The starting design was a helical minibinder of 69 residues, set against the MalT-like TPR region domain-containing protein from Actinomycetes. All structures and binding effects described here were calculated, and none was measured.

Target sequence: MLDEMQREATELFQAGEYTHALAEFSVLREIRARREGPYSLMCLCNLHDVIRCLVHLGKWEACEPLCRDLLAKYMFTHGPTDPDTVDVVGHMATTLSGLGRHTEAAELYGRTADALAAAGQHRKALVMRDAAAAALAGAPTARP

Starting binder: MREYIEEVLDLVDEYGISEEEFEKIVSRFNRMMNRYIKKFGKDGLAEEIEEIFARIFIFYLILKYEGRR

This is the structural model for those sequences.
Amino acid sequence: MLDEMQREATELFQAGEYTHALAEFSVLREIRARREGPYSLMCLCNLHDVIRCLVHLGKWEACEPLCRDLLAKYMFTHGPTDPDTVDVVGHMATTLSGLGRHTEAAELYGRTADALAAAGQHRKALVMRDAAAAALAGAPTARP
Amino acid sequence: MREYIEEVLDLVDEYGISEEEFEKIVSRFNRMMNRYIKKFGKDGLAEEIEEIFARIFIFYLILKYEGRR
């Protein structure tokens, strides 16, 4: 039942209908939070979907608190090196950069790189370090 | 409920949303809400679903029109 609605929202997202996909994912998230709890995998999936929509729409102010919430929850449920956690780090960093908070984006990437390296995932850690450097290069005062 | 209606009317005025634009959005949201009520309303969730949709509708208007002014 919810799977049909999830599929329809995903189709809207794939068609580039981000504002409508956002509305459907938000409703699904609310229902799942109330029925299954705010830490259920499907509820977190829908929050992740909402964040993807907001990133595509460039709605940084709305996106930032949701990214913080999901990242905190994924740190608890999945750990710092899980692919879903790392994906949300990317969304958070993009959001921070959209808000002009480039140093914070770089610091987030740097902490993620450290966690990946400590877990032996050195190629992924290098990707995160490159992302941290790129975030700083985008800062308004990065070019003298 | 009256609180949501007042907030919607304030947003319509603030963003200059035409009657035609507003009716299209309301129609689309009512269609979506009716699908959810059809699937979950017999479980006693109709009022809960209506409240969720009212909040999401306000959120949608803010996001769709916040750059217009």
């Amino acid at each position: 039942m919810l799977d049909e609605m999830q599929r329809e929202a995903t189709e809207l997202f794939q068609a580039g209908e981000y504002t409508h996909a956002l509305a459907e994912f938000s409703v699904l998230r609310e229902i799942r939070a109330r029925r299954e709890g705010p830490y259920s995998l499907m509820c977190l999936c829908n929050l992740h979907d909402v964040i993807r929509c907001l990133v595509h729409l460039g709605k940084w102010e709305a996106c930032e608190p949701l990214c913080r919430d999901l990242l905190a929850k994924y740190m608890f449920t999945h750990g710092p090196t899980d692919p879903d956690t790392v994906d949300v780090v990317g969304h958070m960093a993009t959001t921070l950069s959209g808000l002009g908070r480039h140093t914070e984006a770089a610091e987030l990437y740097g902490r993620t790189a450290d966690a990946l390296a400590a877990a032996g995932q050195h190629r992924k850690a290098l990707v995160m370090r490159d992302a941290a450097a790129a975030a700083l290069a985008g800062a308004p005062t990065a070019r003298p | 409920m009256r609180e949501y209606i007042e907030e919607v009317l304030d947003l319509v005025d603030e963003y200059g949303i035409s009657e035609e634009e507003f009716e299209k959005i309301v129609s689309r949201f009512n269609r979506m809400m009716n699908r959810y009520i059809k699937k979950f309303g017999k479980d006693g969730l109709a009022e809960e679903i209506e409240e969720i949709f009212a909040r999401i509708f306000i959120f949608y208007l803010i996001l769709k029109y916040e750059g217009r002014r």

The binder lay against the target through its second and third helices. Binder Phe29, Tyr36, Ile52, Phe53 and Ile56 covered a largely nonpolar strip that included target Ala23, Val27 and Ile31. Around it, binder Arg35, Lys39, Glu48, Arg55 and Glu66 formed salt bridges. Each mutant was compared with the template, meaning the best design up to that point.

## Mutant 1

Arg35Leu lowered computed binding. On the binder's second helix, arginine had formed salt bridges with target Glu8 and Glu24, whereas leucine only grazed target Met5. Losing the positive charge beside this acidic patch probably accounted for the drop.

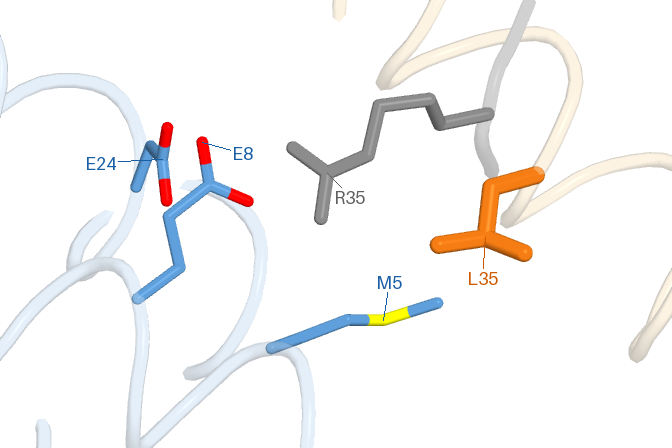
Arg35Leu near target Met5, Glu8 and Glu24, with the old side chain gray, the new one orange and target residues blue. Each close-up shows one of several predicted models, with close polar atoms joined by dashes; the description keeps to bonds found in a majority of the models.

## Mutant 2

Lys39Glu+Phe53Tyr was strongly disfavored by the calculation. Binder Lys39 had paired with target Glu4 and leaned on Met5, while binder Phe53 had rested on target Val27. The mutant could not be placed reliably. Repulsion from Glu4 was a plausible cause, though the added hydroxyl at position 53 may have contributed.

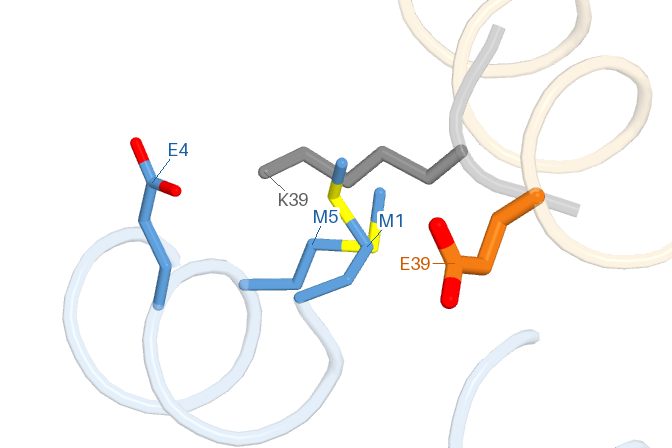
Lys39Glu beside target Met1, Glu4 and Met5.

## Mutant 3

With Glu48Gln, predicted affinity was lower. The glutamate, on the binder's third helix, had lain against target Arg34 in a salt bridge. The new binding mode was uncertain, but glutamine keeps the shape and drops the charge, which suggested that the charge mattered.

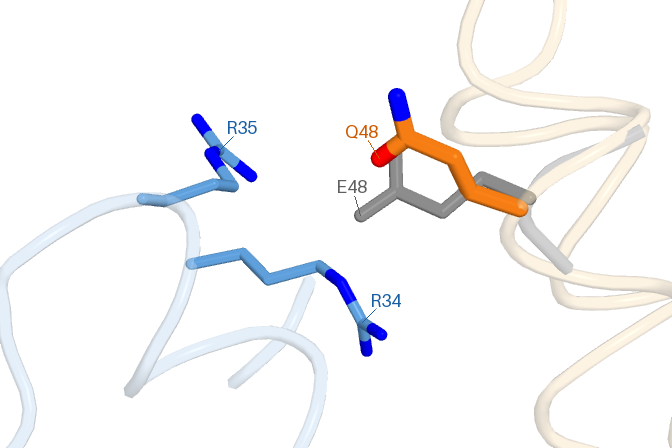
Glu48Gln beside target Arg34 and Arg35.

## Mutant 4

Glu66Arg sent computed binding sharply down. In the binder's terminal loop, Glu66 had paired with target Lys59. No dependable model of the complex emerged, although a long cationic side chain next to that lysine would be expected to repel it.

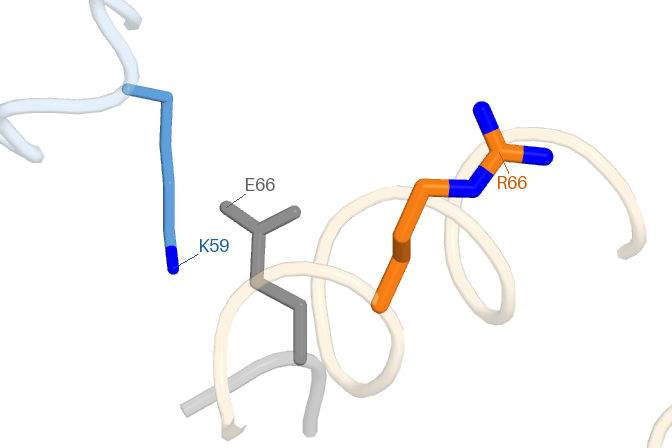
Glu66Arg near target Lys59.

## Mutant 5

The calculation disfavored Arg35Leu+Leu63Phe+Glu66Asp. Binder Leu63 and Glu66 had both engaged target Lys59, and the mutant's placement was unclear. Arg35Leu, which removed the pairing with target Glu8 and Glu24, had already been unfavorable alone, so the other swaps could not be judged.

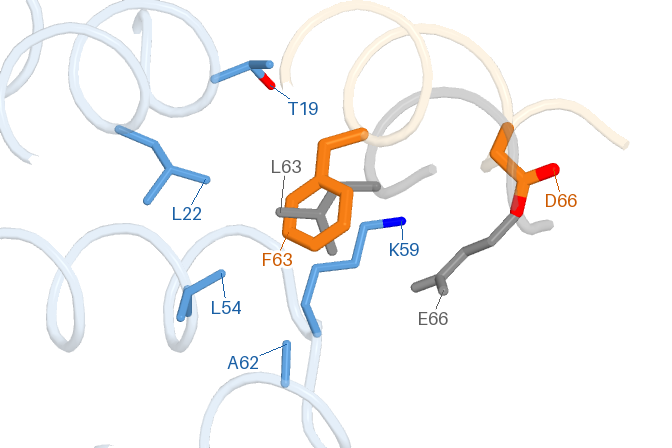
Leu63Phe and Glu66Asp with target Thr19, Leu22, Leu54, Lys59 and Ala62.

## Mutant 6

Predicted affinity was much lower for Ile52Gln+Leu63Phe. Binder Ile52 had nestled among target Val27, Glu30, Ile31 and Arg34, and binder Leu63 against target Lys59. With no trustworthy geometry for the mutant, a polar amide in the nonpolar center and an oversized ring at the edge both remained possible causes.

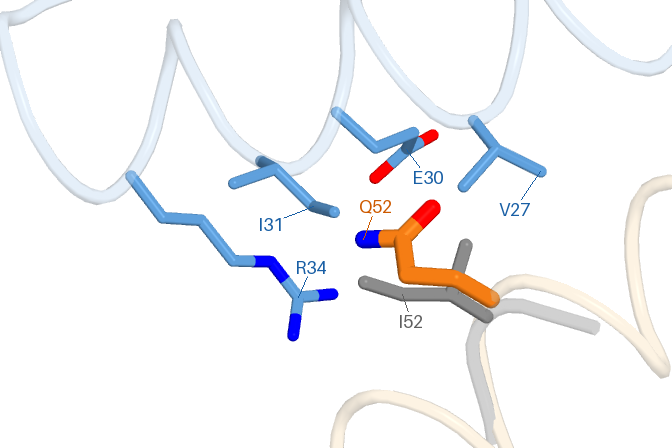
Ile52Gln, overlaid on the template's pose, among target Val27, Glu30, Ile31 and Arg34.

## Mutant 7

Computed binding went down with Tyr36Arg. The tyrosine, on the binder's second helix, had covered target Met5, Val27, Leu28 and Ile31. Where the mutant sat was unresolved, but this greasy patch seemed a poor place to bury a charge.

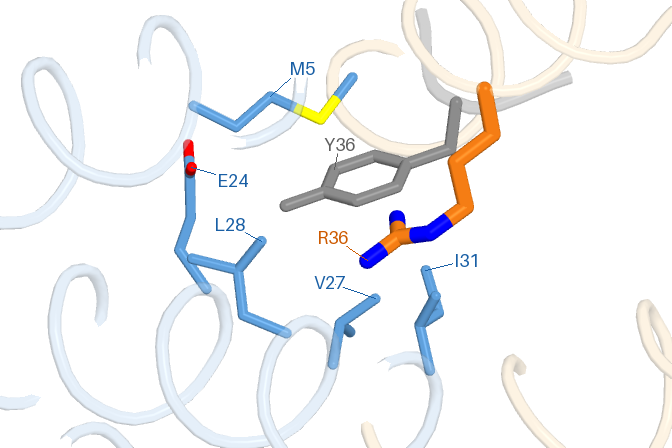
Tyr36Arg, overlaid on the template's pose, with target Met5, Glu24, Val27, Leu28 and Ile31.

## Mutant 8

Met32Asn+Arg35Gly gave lower predicted affinity. Both binder residues had met target Glu24, and the arginine had also reached Glu8. The modelled complex was too uncertain to read. Glycine removes the charge and tends to loosen helices, while asparagine offers less nonpolar surface than methionine, so either swap could have hurt.

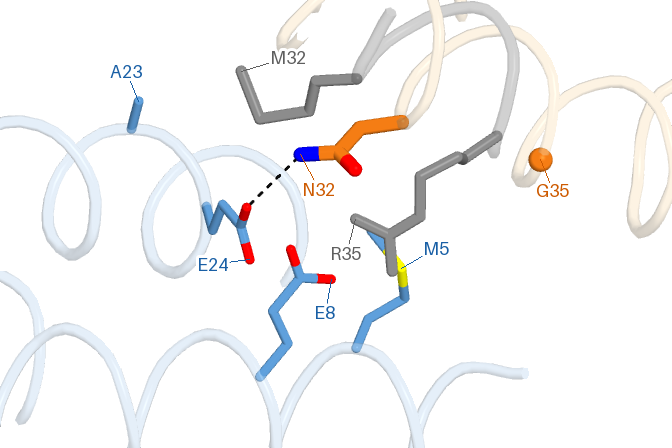
Met32Asn and Arg35Gly near target Met5, Glu8, Ala23 and Glu24.

## Mutant 9

Arg28Tyr+Lys64Leu was strongly favored by the calculation and became the template. Binder Arg28 had touched and hydrogen-bonded to target His20. Tyrosine stayed against that histidine and bonded to its backbone. Binder Lys64 had lacked a stable partner, and leucine only brushed target Thr19.

Nearby, binder Tyr60 reached target Ala23 and binder Leu63 reached target Leu54, while a few contacts lapsed elsewhere. Replacing flexible cations with less polar residues may have helped this end settle, but neither swap was tested alone.

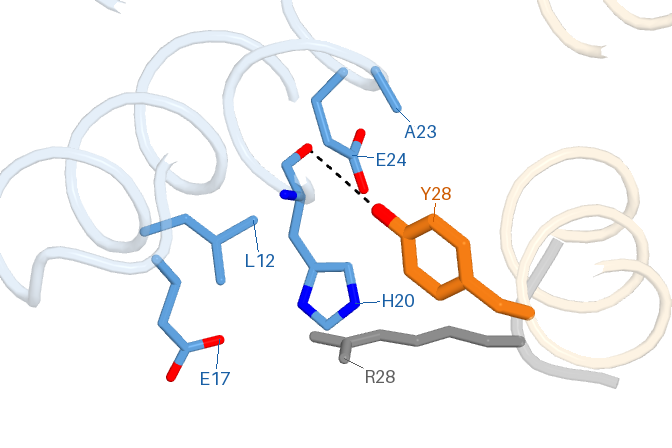
Arg28Tyr with target Leu12, Glu17, His20, Ala23 and Glu24.

## Mutant 10

Glu66Asp left computed binding essentially unchanged, and the template stayed. The shorter binder side chain lost the salt bridge to target Lys59 but also escaped the like charge of target Glu61. These effects may have cancelled. The earlier arginine penalty thus seemed to reflect more than a missing bridge.

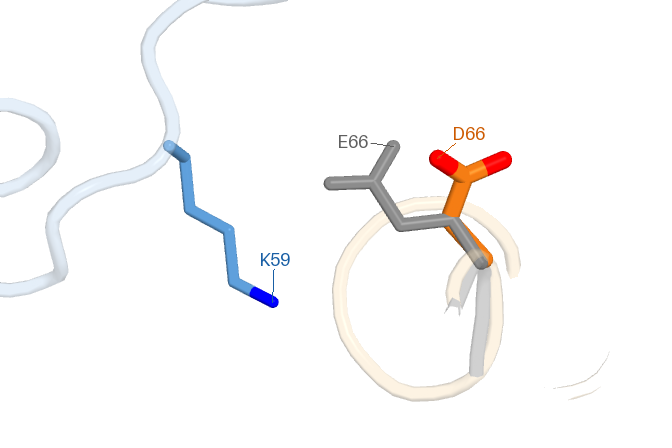
Glu66Asp near target Lys59.

## Mutant 11

Predicted affinity held steady with Tyr28Phe, which was not kept. The binder's ring lost its hydrogen bond to the backbone of target His20, but still lay against that residue and also touched Ala23. The hydroxyl appeared dispensable.

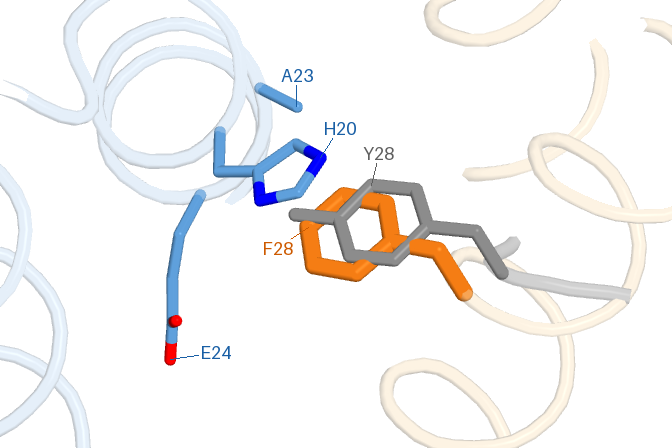
Tyr28Phe beside target His20, Ala23 and Glu24.

## Mutant 12

The calculation was indifferent to Leu45Glu+Phe53Met, so the template stood. On the binder's third helix, position 45 only skimmed target Arg35 before and after, and the glutamate formed no salt bridge. Methionine took over the phenylalanine's contact with target Val27, suggesting that a ring was unnecessary there.

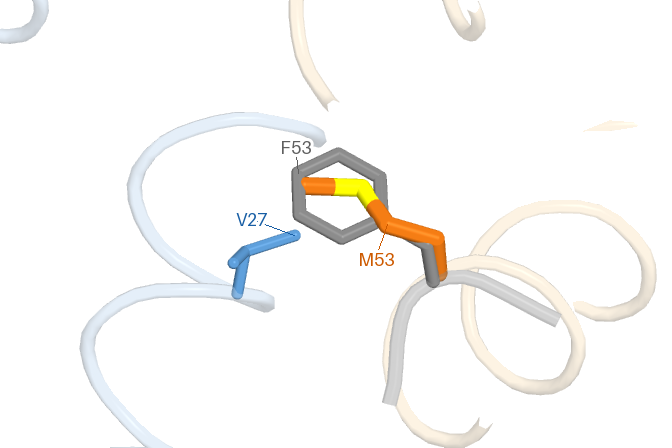
Phe53Met against target Val27.

## Mutant 13

Tyr28Glu+Tyr36Val+Phe53Val made no clear difference to computed binding and was set aside. The binder shifted, and its positions 28 and 53 lost steady contact. Binder Val36 still met target Met5 and Val27, exchanging Ile31 for Glu24, while binder Met32 moved onto target Thr19 and His20. The new arrangement may have compensated, so this said little about each swap in the original pose.

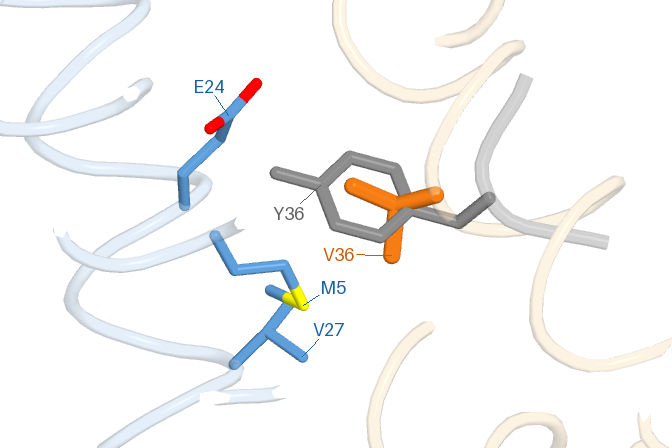
Tyr36Val with target Met5, Glu24 and Val27, the old binder overlaid on the new pose.

## Mutant 14

Ile52Ser lowered predicted affinity steeply. The binder's serine still touched target Val27 and Glu30 and even hydrogen-bonded to the latter, but it no longer reached Arg34. Farther away, binder Phe29 left target Ala23. A small polar group apparently could not replace isoleucine's nonpolar bulk, consistent with the earlier mutant carrying glutamine here.

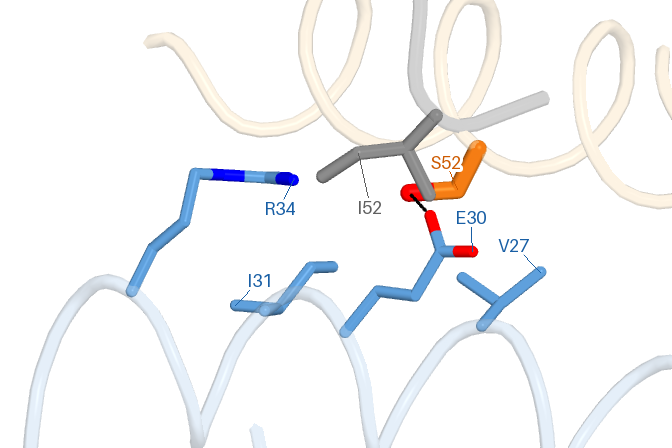
Ile52Ser among target Val27, Glu30, Ile31 and Arg34.

## Mutant 15

Computed binding went up with Phe40Leu+Phe59Lys+Tyr60His, which became the template. Binder Leu40 kept the contacts with target Met1 and Leu2 and added Met5. Binder position 59 let go of target Leu22, but binder His60 picked it up while retaining Thr19 and Ala23. Binder Leu63 came away from target Lys59. The smaller side chains at 40 and 60 may have fitted more closely, though no swap could be credited individually.

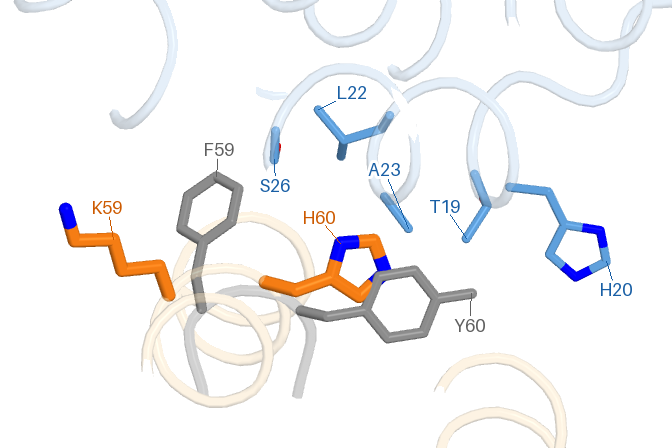
Tyr60His and Phe59Lys with target Thr19, His20, Leu22, Ala23 and Ser26.

## Mutant 16

Leu63Val raised predicted affinity and was carried forward. Late in the binder's third helix, leucine had touched target Leu22 and Leu54, whereas valine sat against target Lys59 and Ala62. The shorter branch may have suited this edge better, although the contacts alone did not show why.

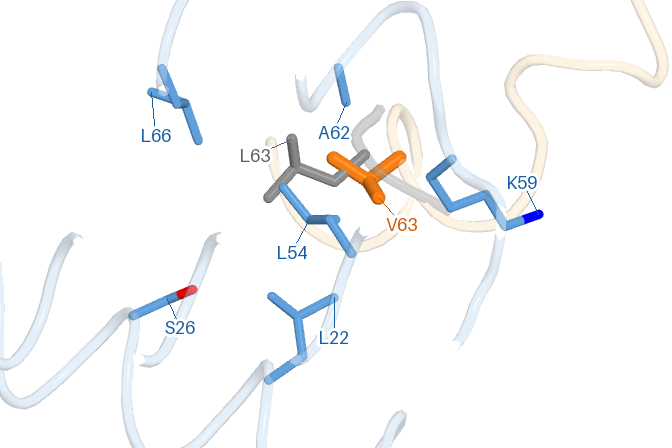
Leu63Val near target Leu22, Leu54, Lys59 and Ala62.

## Mutant 17

Ile56Val was neutral in the calculation and was not adopted. Both side chains, midway along the binder's third helix, rested on target Ser26 and Val27. The extra carbon of isoleucine seemed to add little.

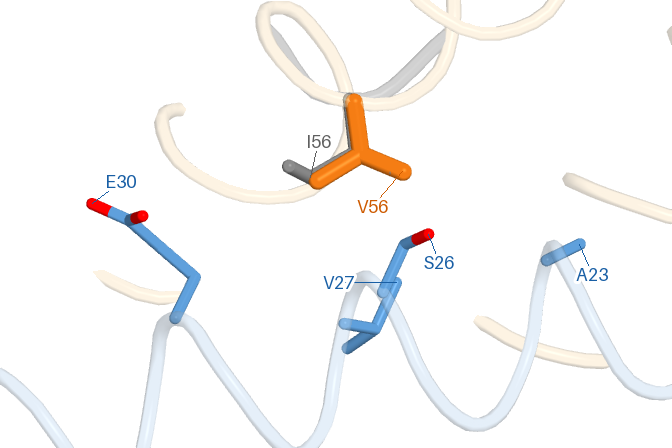
Ile56Val beside target Ala23, Ser26, Val27 and Glu30.

## Mutant 18

With Glu6Asp, computed binding stayed level and the template was retained. This position on the binder's first helix had no lasting target contact with either acid, so little change was to be expected.

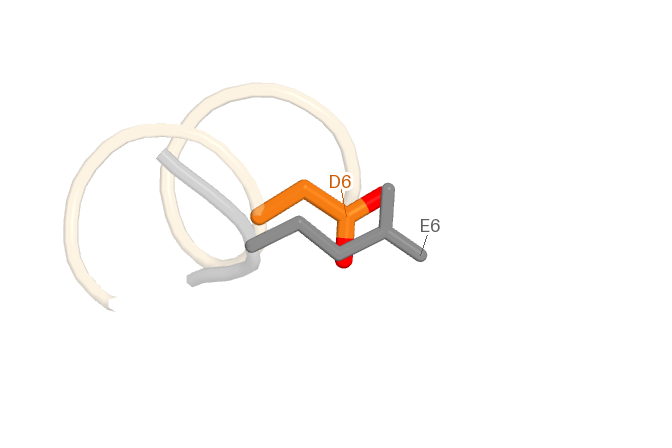
Glu6Asp, with no target residue near enough to be drawn.

## Mutant 19

Glu48Gln+Val63Leu was disfavored by the calculation. Binder Gln48 lost the salt bridge and merely grazed target Arg34. Binder Leu63 exchanged target Ala62 for Leu54 and made a backbone hydrogen bond to target Lys59, while binder Leu64 lost its own. Earlier single swaps had favored both glutamate and valine, so each change probably contributed.

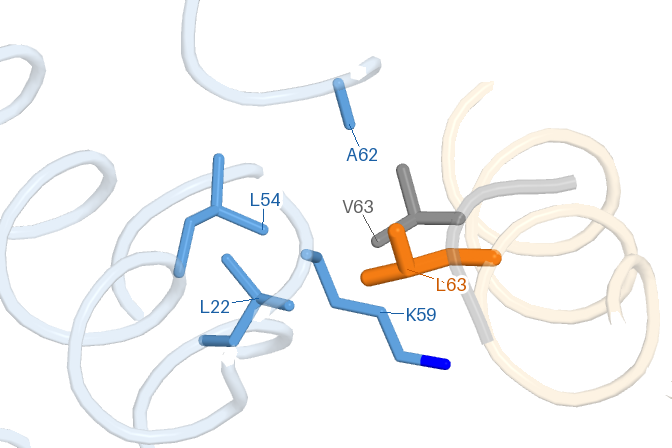
Val63Leu near target Leu22, Leu54, Lys59 and Ala62.

## The final design

The best design was mutant 16, carrying Arg28Tyr+Phe40Leu+Phe59Lys+Tyr60His+Leu63Val+Lys64Leu. Its predicted affinity was much higher than the start's, and its interface was modelled with confidence.

Final binder: MREYIEEVLDLVDEYGISEEEFEKIVSYFNRMMNRYIKKLGKDGLAEEIEEIFARIFIKHLIVLYEGRR

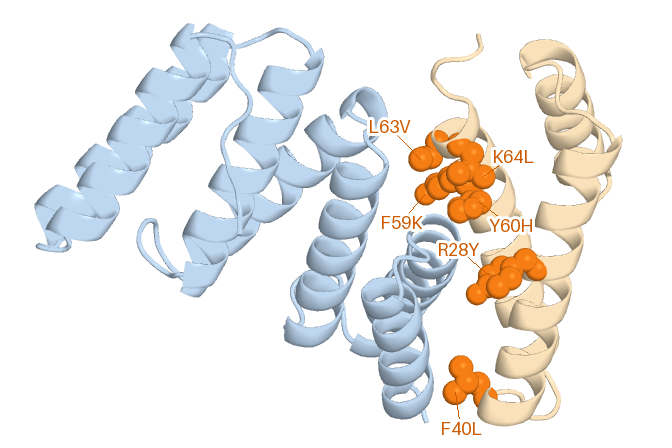
The final complex, with the target pale blue, the binder pale orange and side chains that differ from the start as orange spheres.

## What the target wants

The predictions favored nonpolar cover over target Met5, Ala23, Val27 and Ile31. Binder position 52 was best served by isoleucine, and serine there was heavily penalized. Position 36 suited an uncharged side chain such as tyrosine, and arginine was disfavored. Methionine at 53 and valine at 56 were tolerated.

Around this center, the calculation favored complementary charges: binder Arg35 and Lys39 facing target Glu4, Glu8 and Glu24, and binder Glu48 facing target Arg34. Neutralizing 35 or 48 was unfavorable, as was placing arginine at 66 beside target Lys59. The evidence against an acid at 39 came only from a combined swap.

At the edges, the favored designs had an aromatic ring at binder position 28 against target His20, and leucine at 40 and 64. They also had histidine at 60 over target Thr19, Leu22 and Ala23. All of these arrived in combinations, whereas the predicted preference for compact valine over leucine at 63, beside target Lys59 and Ala62, rested on a single swap.